Side-chain swaps in an antibody against a Photorhabdus PAAR protein

The surface this antibody covers is a patch of strands and loops on a PAAR domain-containing protein from Photorhabdus. Leucine, isoleucine and phenylalanine side chains lie there among polar residues and exposed backbone groups. The binder is an Fv, made of a heavy variable domain (VH) and a light variable domain (VL).

Target sequence, possibly one domain of the protein: MRSVVEGKKIILKGDTTTTGGDVLNGSGLVNQQRSVACKGDPVFCPACKQTGAIAEGSHLFNIQGIPVALEGHIVNCGCSTGACRLKVRP

Starting design: VH: EVQLVQSGAEVKKPGSSVKVSCKASGYTFNLDIYSWVRQAPGQGLEWMGVIYPILDNANYAQKFQGRVTITADESTSTAYMELSSLRSEDTAVYYCARSPPTRNTKFAYWGQGTLVTVSS VL: NFMLTQPHSVSESPGKTVTISCTRSSGSITSGFVQWYQQRPGSAPTTVIYEYNKRPSGVPDRFSGSIDSSSNSASLTISGLKTEDEADYYCQSGDRITVTWVFGGGTKLTVL

Predicted starting complex, target first:
Amino acid sequence: MRSVVEGKKIILKGDTTTTGGDVLNGSGLVNQQRSVACKGDPVFCPACKQTGAIAEGSHLFNIQGIPVALEGHIVNCGCSTGACRLKVRP
Amino acid sequence: EVQLVQSGAEVKKPGSSVKVSCKASGYTFNLDIYSWVRQAPGQGLEWMGVIYPILDNANYAQKFQGRVTITADESTSTAYMELSSLRSEDTAVYYCARSPPTRNTKFAYWGQGTLVTVSS
Amino acid sequence: NFMLTQPHSVSESPGKTVTISCTRSSGSITSGFVQWYQQRPGSAPTTVIYEYNKRPSGVPDRFSGSIDSSSNSASLTISGLKTEDEADYYCQSGDRITVTWVFGGGTKLTVL
């Protein structure tokens, strides 16, 4: 089962975005055999064709001091702020 | 308020195992992380490993890989550390340390310590 | 992995300032937050500095932390030194690759 923090699912490597992108990497810790993604981790955005970074993180859970990313968190890429948000891939 | 209560002192023979418990109170057990740190007599602090209960995932210092197992039991709010194949140099005070969810780069709360003596 | 090197001991008079160094052997000091712990004999350690330079509630502002990228080190500075500051002090940092923690060897502070 994917872990839930703040009522939202945690984001893992290979999860998607609202603009069709992918989370490219995560931390050294895993959930469901996929790396747990954190604020600052790289995300490719095909809409603007840039590799951006996760802009938000949990207020309640971090790995080595870096907040864990949750579904709906913003990705900073070439799109308008708030247009690119993290989604869970089953 | 926040307390970590560890199991009592133990005397063990070389080659055996020890399992130390650390019962947490006053916080949401799953979101905190728990490290185990030991200190041999007259020596410094030595980090052994960590568990992330919400991920059910533990990481260990390389020195202890294969000998240490760290677990957590949500239903009892208790973290455990088991060290096997004990040697005399494993004689130490073993601490559990609890890191709050947003600041888990620091060990904010420490248990009282558990003395483990390994002698023949 | 990396090591954190501290002086074995430091001493200074009451009212003066002492600085304890913590040098990282490989990788950048900025790659993992540095914490500082105080430990009195017979007691568990307590946090005096976290995330390089932040103080927990209840820690006097005469305790401060800093880093210096050029020397690849962190420092704990205690000003207005009091006899109650006599203790062992440990720095601690993390390893992002293995998701592990490392302690420095510890520094015995004597207040003469």
């Amino acid at each position: 089962m994917r872990s839930v923090v703040e009522g939202k699912k945690i984001i893992l490597k290979g999860d998607t975005t609202t603009t069709g992108g992918d989370v490219l990497n995560g931390s050294g810790l895993v959930n469901q055999q996929r790396s747990v993604a954190c604020k600052g981790d790289p995300v490719f955005c095909p809409a603007c064709k840039q590799t951006g970074a996760i802009a938000e993180g949990s207020h309640l859970f971090n790995i080595q001091g870096i907040p864990v990313a949750l579904e709906g968190h913003i990705v900073n890429c070439g799109c308008s702020t708030g247009a690119c948000r993290l989604k869970v891939r089953p | 308020e926040v307390q970590l209560v560890q199991s009592g002192a133990e005397v063990k023979k070389p080659g055996s195992s020890v399992k130390v418990s650390c019962k947490a109170s006053g916080y949401t057990f799953n979101l905190d992380i728990y490290s185990w740190v030991r200190q041999a007599p007259g020596q410094g602090l030595e980090w052994m490993g960590v568990i992330y209960p919400i991920l059910d995932n533990a990481n260990y210092a390389q020195k202890f890989q294969g000998r240490v197992t760290i677990t957590a039991d949500e239903s009892t709010s208790t973290a455990y550390m088991e060290l096997s194949s004990l040697r005399s140099e494993d004689t130490a005070v073993y601490y559990c340390a609890r890191s709050p969810p947003t600041r888990n780069t620091k060990f904010a709360y420490w248990g009282q310590g558990t003395l483990v003596t390994v002698s023949s | 992995n990396f090591m954190l090197t501290q002086p074995h001991s430091v001493s200074e008079s009451p009212g003066k300032t002492v600085t304890i160094s913590c040098t990282r052997s490989s990788g950048s000091i900025t790659s993992g937050f540095v914490q500082w712990y105080q430990q009195r004999p017979g007691s568990a350690p307590t946090t005096v500095i976290y995330e390089y330079n932040k103080r927990p509630s209840g820690v006097p502002d005469r305790f401060s932390g800093s880093i210096d990228s050029s020397s690849n080190s962190a420092s704990l500075t205690i000003s207005g030194l009091k006899t109650e500051d006599e203790a062992d002090y440990y720095c601690q940092s993390g390893d992002r690759i293995t998701v592990t923690w490392v302690f420095g060897g510890g520094t015995k502070l004597t207040v003469l």

All structures and binding effects described here come from computation, not measurement. Numbering runs sequentially along each chain and follows no antibody convention. Binder residues carry the label VH or VL, and unlabelled residues belong to the target. Each candidate makes one swap in the baseline, the best design so far, and is compared with it.

Candidate 1. The swap is Y to N at position 52 of VH, in the CDR-H2 loop, where the tyrosine rests against target residues L29, F61 and I63. The candidate scores far below the baseline, so tyrosine stays. The complex cannot be modelled reliably, which leaves no new contacts to interpret. A short, polar amide is probably a poor substitute for a ring that covers a hydrophobic patch.

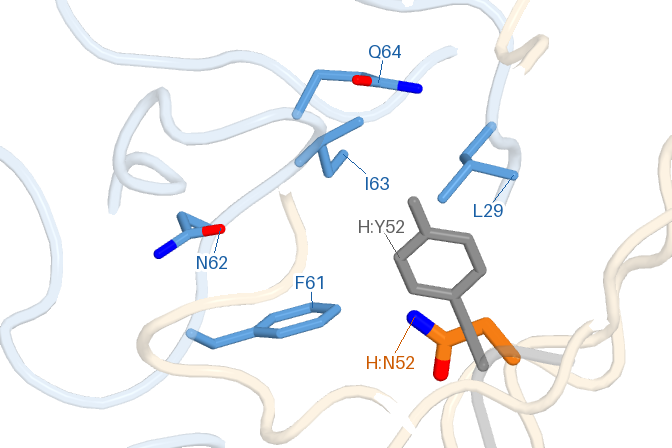
Y to N at position 52 of VH, with the old side chain in gray, the new one in orange and target residues, including L29, F61 and I63, in blue. These views use one predicted model apiece and draw its polar contacts as dashes; a bond that most other predictions lack is treated as absent in the text.

Candidate 2. In the same loop, VH N57 forms a hydrogen bond to the backbone of V30. With N to S at position 57, the design scores above the baseline and replaces it. Serine keeps the bond. New hydrogen bonds run from the backbones of VH L55, VL R96 and VL I97 to N31, Q64 and G28 respectively, while VH L55 and VH P101 give up some other contacts. The smaller side chain may let both domains settle more favorably on the target.

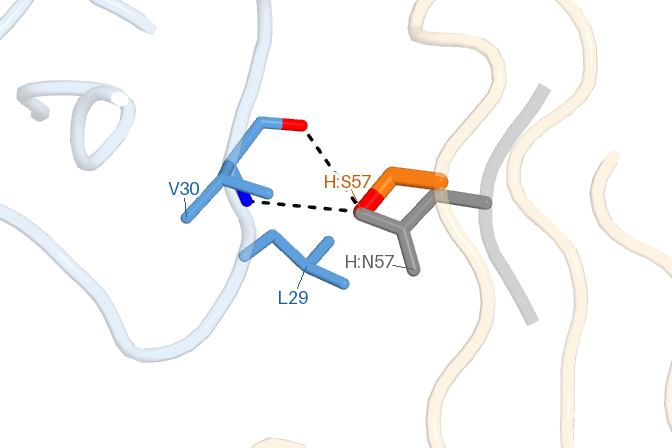
N to S at position 57 of VH, beside target L29 and V30.

Candidate 3. The swap T to V at position 105 of VH alters a CDR-H3 residue that lies against Q64. The result scores about level with the baseline and is not carried forward. Valine, which has a methyl in place of threonine's hydroxyl, makes no lasting contact with the target. The packing at this position therefore seems to contribute little.

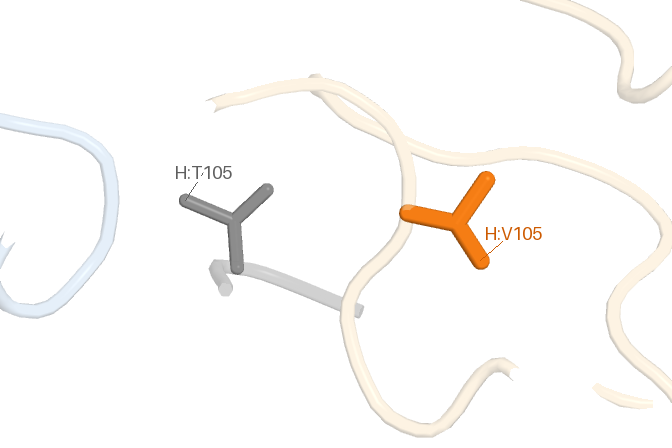
T to V at position 105 of VH, with the old binder laid onto the new pose and no target residue near enough to draw.

Candidate 4. VH L55 sits against L29, V36 and F61, and its backbone forms a hydrogen bond to N31. After L to I at position 55, the design scores much the same as the baseline, which keeps its leucine. Isoleucine holds these contacts except the one with F61. Elsewhere, VH S57 meets L29 and VH T105 leaves Q64. The site appears to tolerate different branching in a hydrophobic side chain of the same size.

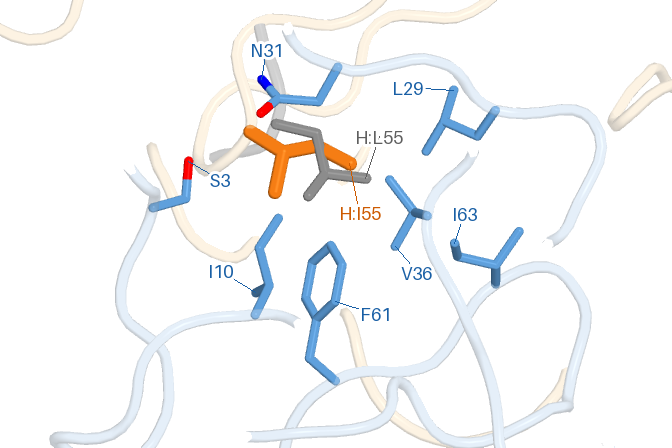
L to I at position 55 of VH, among target L29, N31, V36 and F61.

Candidate 5. The swap L to Q at position 55 of VH replaces the same leucine, the neighbor of L29, V36 and F61. This design scores far below the baseline and is set aside. No dependable arrangement of the complex emerges. Glutamine is not much larger than leucine, so polarity is the likelier problem: an amide among nonpolar groups gives up water without finding good replacement partners.

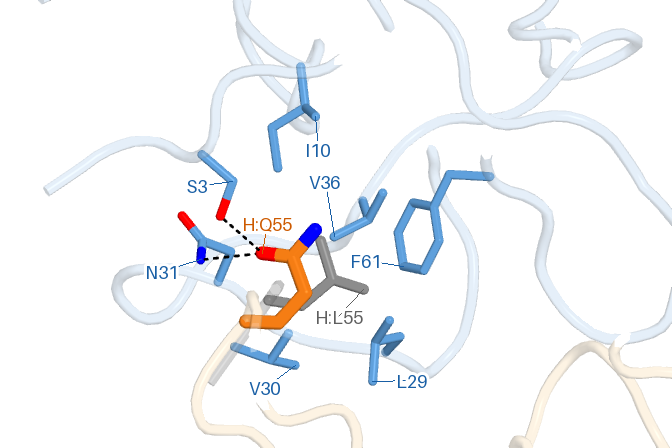
L to Q at position 55 of VH, with target I10, L29, V36 and F61.

Candidate 6. Here the swap is L to F at position 55 of VH, exchanging the aliphatic group that touches L29, V36 and F61 for an aromatic ring. The candidate scores above the baseline and takes its place, carrying VH S57 along. Phenylalanine keeps L29, F61 and the backbone bond to N31, and it trades V36 for S3 and I10. A backbone bond from VL D95 to Q64 is lost. The larger nonpolar side chain probably fills this site more completely.

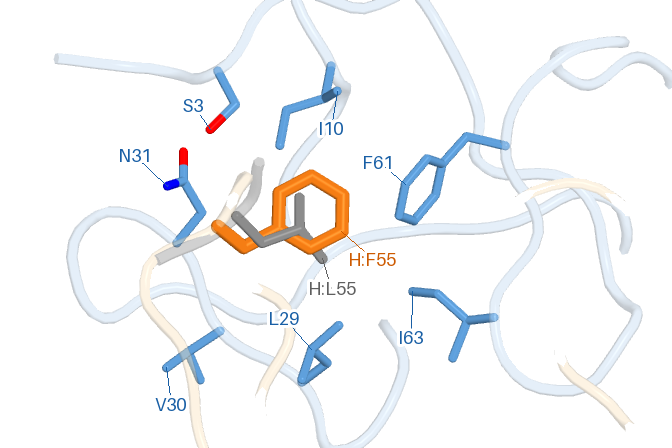
L to F at position 55 of VH, among target S3, I10, L29 and F61.

Candidate 7. VH Y52 spans L29, F61 and I63, and the swap is Y to S at position 52. It scores far below the baseline and is dropped. Serine reaches only L29. VH I33 also loses F61 and VL R96 loses its backbone bond to Q64, although VH S57 gains packing against V30. A hydroxyl on a short side chain apparently cannot stand in for the broad face of tyrosine.

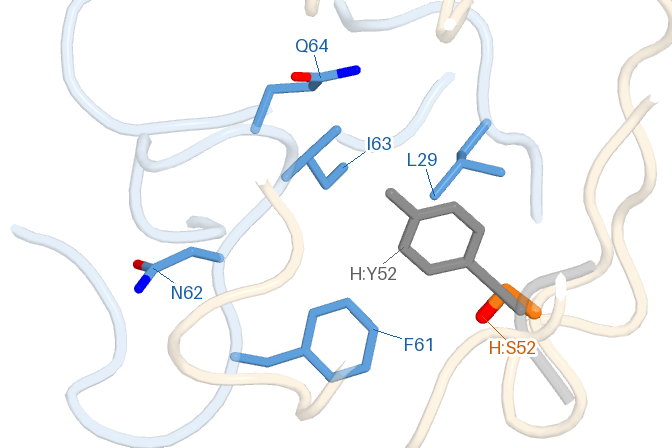
Y to S at position 52 of VH, facing target L29, F61 and I63.

Candidate 8. The swap D to R at position 95 of VL reverses the charge of a CDR-L3 residue that only grazes Q64. The design scores on a par with the baseline, and aspartate remains. Arginine has equally slight contact with Q64, while VH N104 gains a hydrogen bond to N62. Charge probably matters little here because neither side chain engages the target closely.

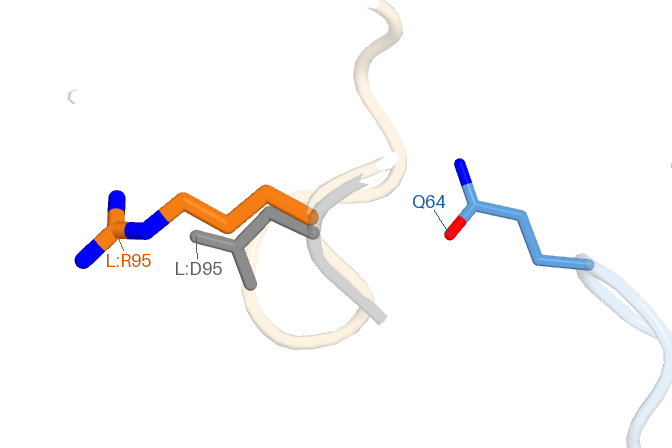
D to R at position 95 of VL, near target Q64.

Candidate 9. With Y to T at position 52 of VH, a small branched residue replaces the ring lying on L29, F61 and I63. The candidate scores below the baseline and is not kept. Threonine touches only L29, and VL R96 exchanges its backbone bond to Q64 for a salt bridge with D41. Lost coverage of F61 and I63 is the likely cost. The penalty is milder than with serine, perhaps because of the extra methyl or the salt bridge.

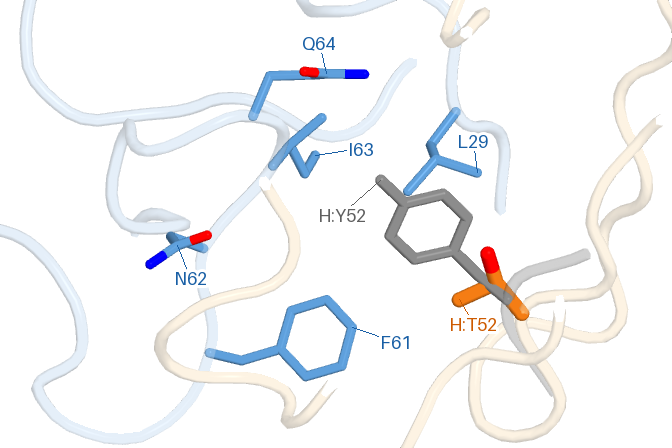
Y to T at position 52 of VH, beside target L29, F61 and I63.

Candidate 10. VH F55 contacts S3, I10, L29 and F61, with a backbone bond to N31. The swap F to Y at position 55 adds a hydroxyl to its ring. This design scores far below the baseline, so phenylalanine is retained. Tyrosine has the same packing partners but loses the bond to N31, while VH N104 gains one to N62. As with glutamine, a polar group may be costly in this largely hydrophobic site, and the added length may crowd it.

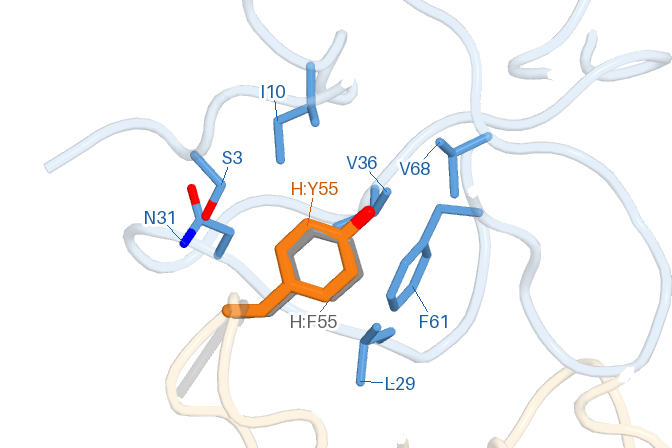
F to Y at position 55 of VH, among target S3, I10, L29, N31 and F61.

Candidate 11. In CDR-L1, the swap F to W at position 33 of VL enlarges a ring that rests on G65. The result scores roughly even with the baseline, which is unchanged. Tryptophan only brushes G65, and VL R96 loses its backbone bond to Q64. The larger ring seems to find no additional surface to cover.

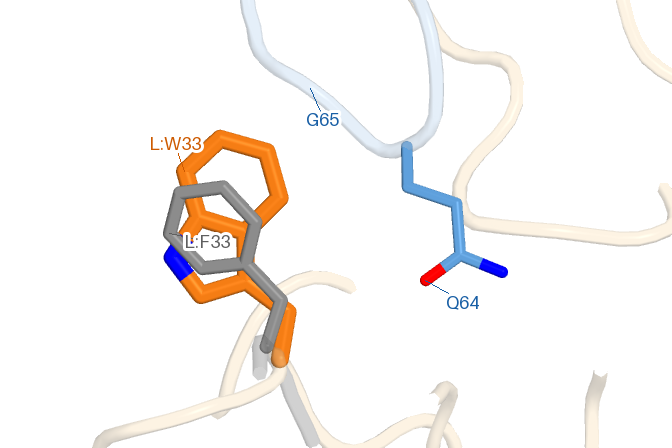
F to W at position 33 of VL, next to target Q64 and G65.

Candidate 12. VH N104, in CDR-H3, lies against N62 and forms hydrogen bonds to the backbones of N62 and Q64. The swap is N to D at position 104. Scoring above the baseline, this design becomes the new one, with VH F55 and VH S57 retained. Aspartate packs along N62, I63 and Q64 and bonds to the backbones of Q64 and G65. A carboxylate is a good acceptor for backbone NH groups, which may explain the gain. Shifts in VL could also help: VL R96 leaves I66 and forms a salt bridge with D41, and both it and VL V99 reach S27.

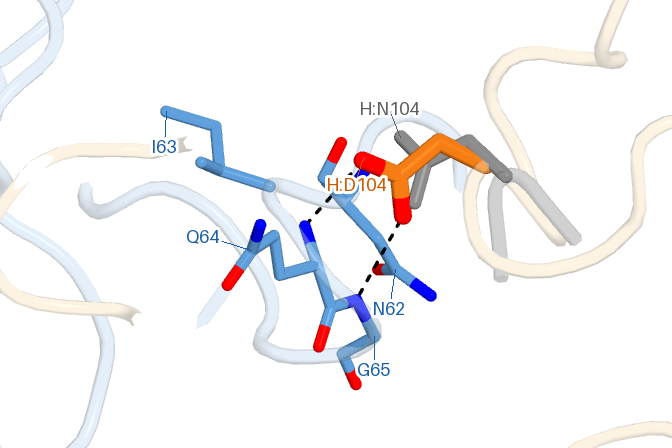
N to D at position 104 of VH, alongside target N62, I63, Q64 and G65.

Candidate 13. The swap I to Y at position 54 of VH changes a residue that touches F61 and bonds through its backbone to S3. It scores below the baseline, and isoleucine stays. Tyrosine keeps F61, packs against V4 and bonds to the V4 backbone, but the bond to S3 disappears and VH F55 loses contact with I63. The bulky ring may gain its new contacts by shifting the loop out of a better position.

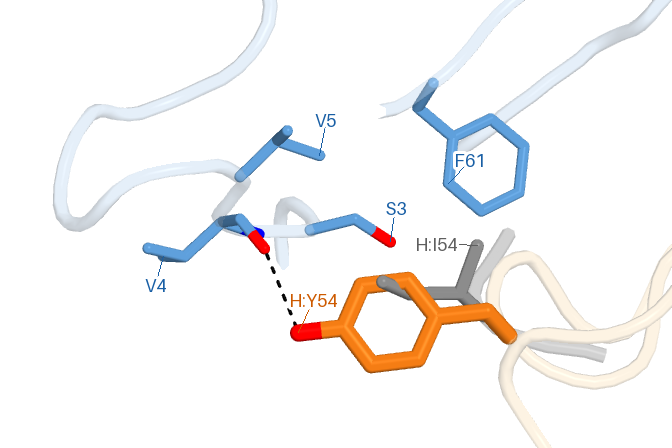
I to Y at position 54 of VH, with target S3, V4, V5 and F61.

Candidate 14. The swap F to Y at position 55 of VH is now made with VH D104 present. In this baseline the phenylalanine touches S3, I10, L29, F61 and I63, and its backbone bonds to N31. The candidate scores below the baseline and is discarded. Tyrosine keeps all of these but F61, which also parts from VH I33 and VH Y52 and meets VH L31 instead. Since the N31 bond survives this time, a poorly accommodated hydroxyl is the more plausible cause common to both tyrosine results at this position.

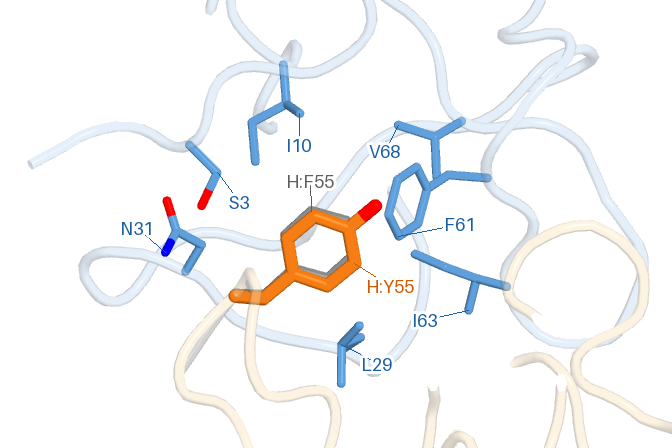
F to Y at position 55 of VH, surrounded by target S3, I10, L29, F61 and I63.

Candidate 15. VH S57 forms a hydrogen bond to the backbone of V30, and the swap is S to Y at position 57. The design scores below the baseline, leaving serine in place. Tyrosine lies against L29 and V30 but lacks that bond. The bonds from VH N59 to G28 and from VL R96 to Q64 also go, as does the contact of VH Y52 with I63. Together with the ranking of serine over asparagine, this suggests a position suited to a small polar side chain.

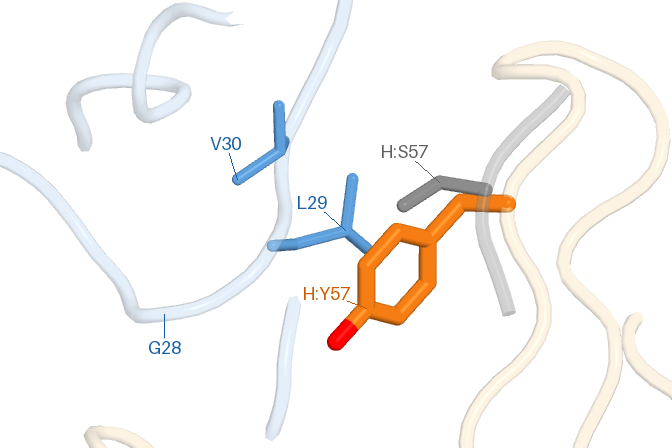
S to Y at position 57 of VH, beside target G28, L29 and V30.

Candidate 16. The swap I to L at position 54 of VH moves the branch point of a residue that contacts F61 and makes a backbone bond to S3. The candidate scores about level with the baseline and is not adopted. Leucine preserves both interactions, though VH I33 loses F61 and VL V99 loses S27. Either medium-sized aliphatic residue appears to fit.

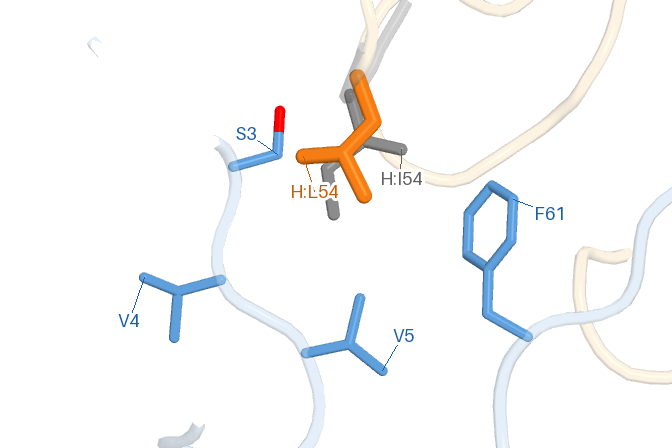
I to L at position 54 of VH, near target S3, V4, V5 and F61.

The best design overall is candidate 12, which combines three VH swaps: L to F at position 55, N to S at position 57 and N to D at position 104. It scores far above the starting design, and its interface is predicted with confidence.

Final design: VH: EVQLVQSGAEVKKPGSSVKVSCKASGYTFNLDIYSWVRQAPGQGLEWMGVIYPIFDSANYAQKFQGRVTITADESTSTAYMELSSLRSEDTAVYYCARSPPTRDTKFAYWGQGTLVTVSS VL: NFMLTQPHSVSESPGKTVTISCTRSSGSITSGFVQWYQQRPGSAPTTVIYEYNKRPSGVPDRFSGSIDSSSNSASLTISGLKTEDEADYYCQSGDRITVTWVFGGGTKLTVL

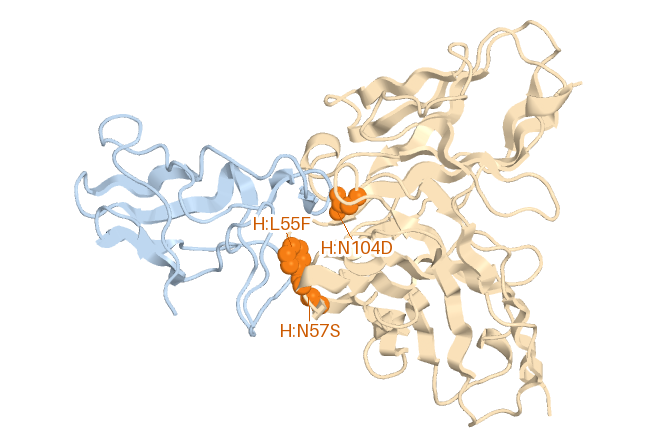
The whole final complex, with the target in pale blue, the binder in pale orange and the side chains that differ from the start as orange spheres.

Against this target, the predictions favor aromatic coverage of the hydrophobic patch formed by L29, F61 and I63. Tyrosine at VH 52 is preferred to every smaller residue tried. Phenylalanine is the favored choice at VH 55, where it also reaches S3 and I10, and either isoleucine or leucine serves at VH 54.

Around that patch, the predictions favor short polar side chains that bond to the target's backbone: serine at VH 57 for V30, and aspartate at VH 104 for Q64 and G65. The modelled interface also draws on VH P101 and VH T102 at N62, and on CDR-L3 at G28, D41 and Q64, although most of these binder residues are untested. The swaps tried at VH 105, VL 33 and VL 95 make little difference. For predicted binding, the choices to avoid are a small polar residue at VH 52, a polar group at VH 55, even a single hydroxyl on the ring, and a bulky tyrosine at VH 54 or VH 57.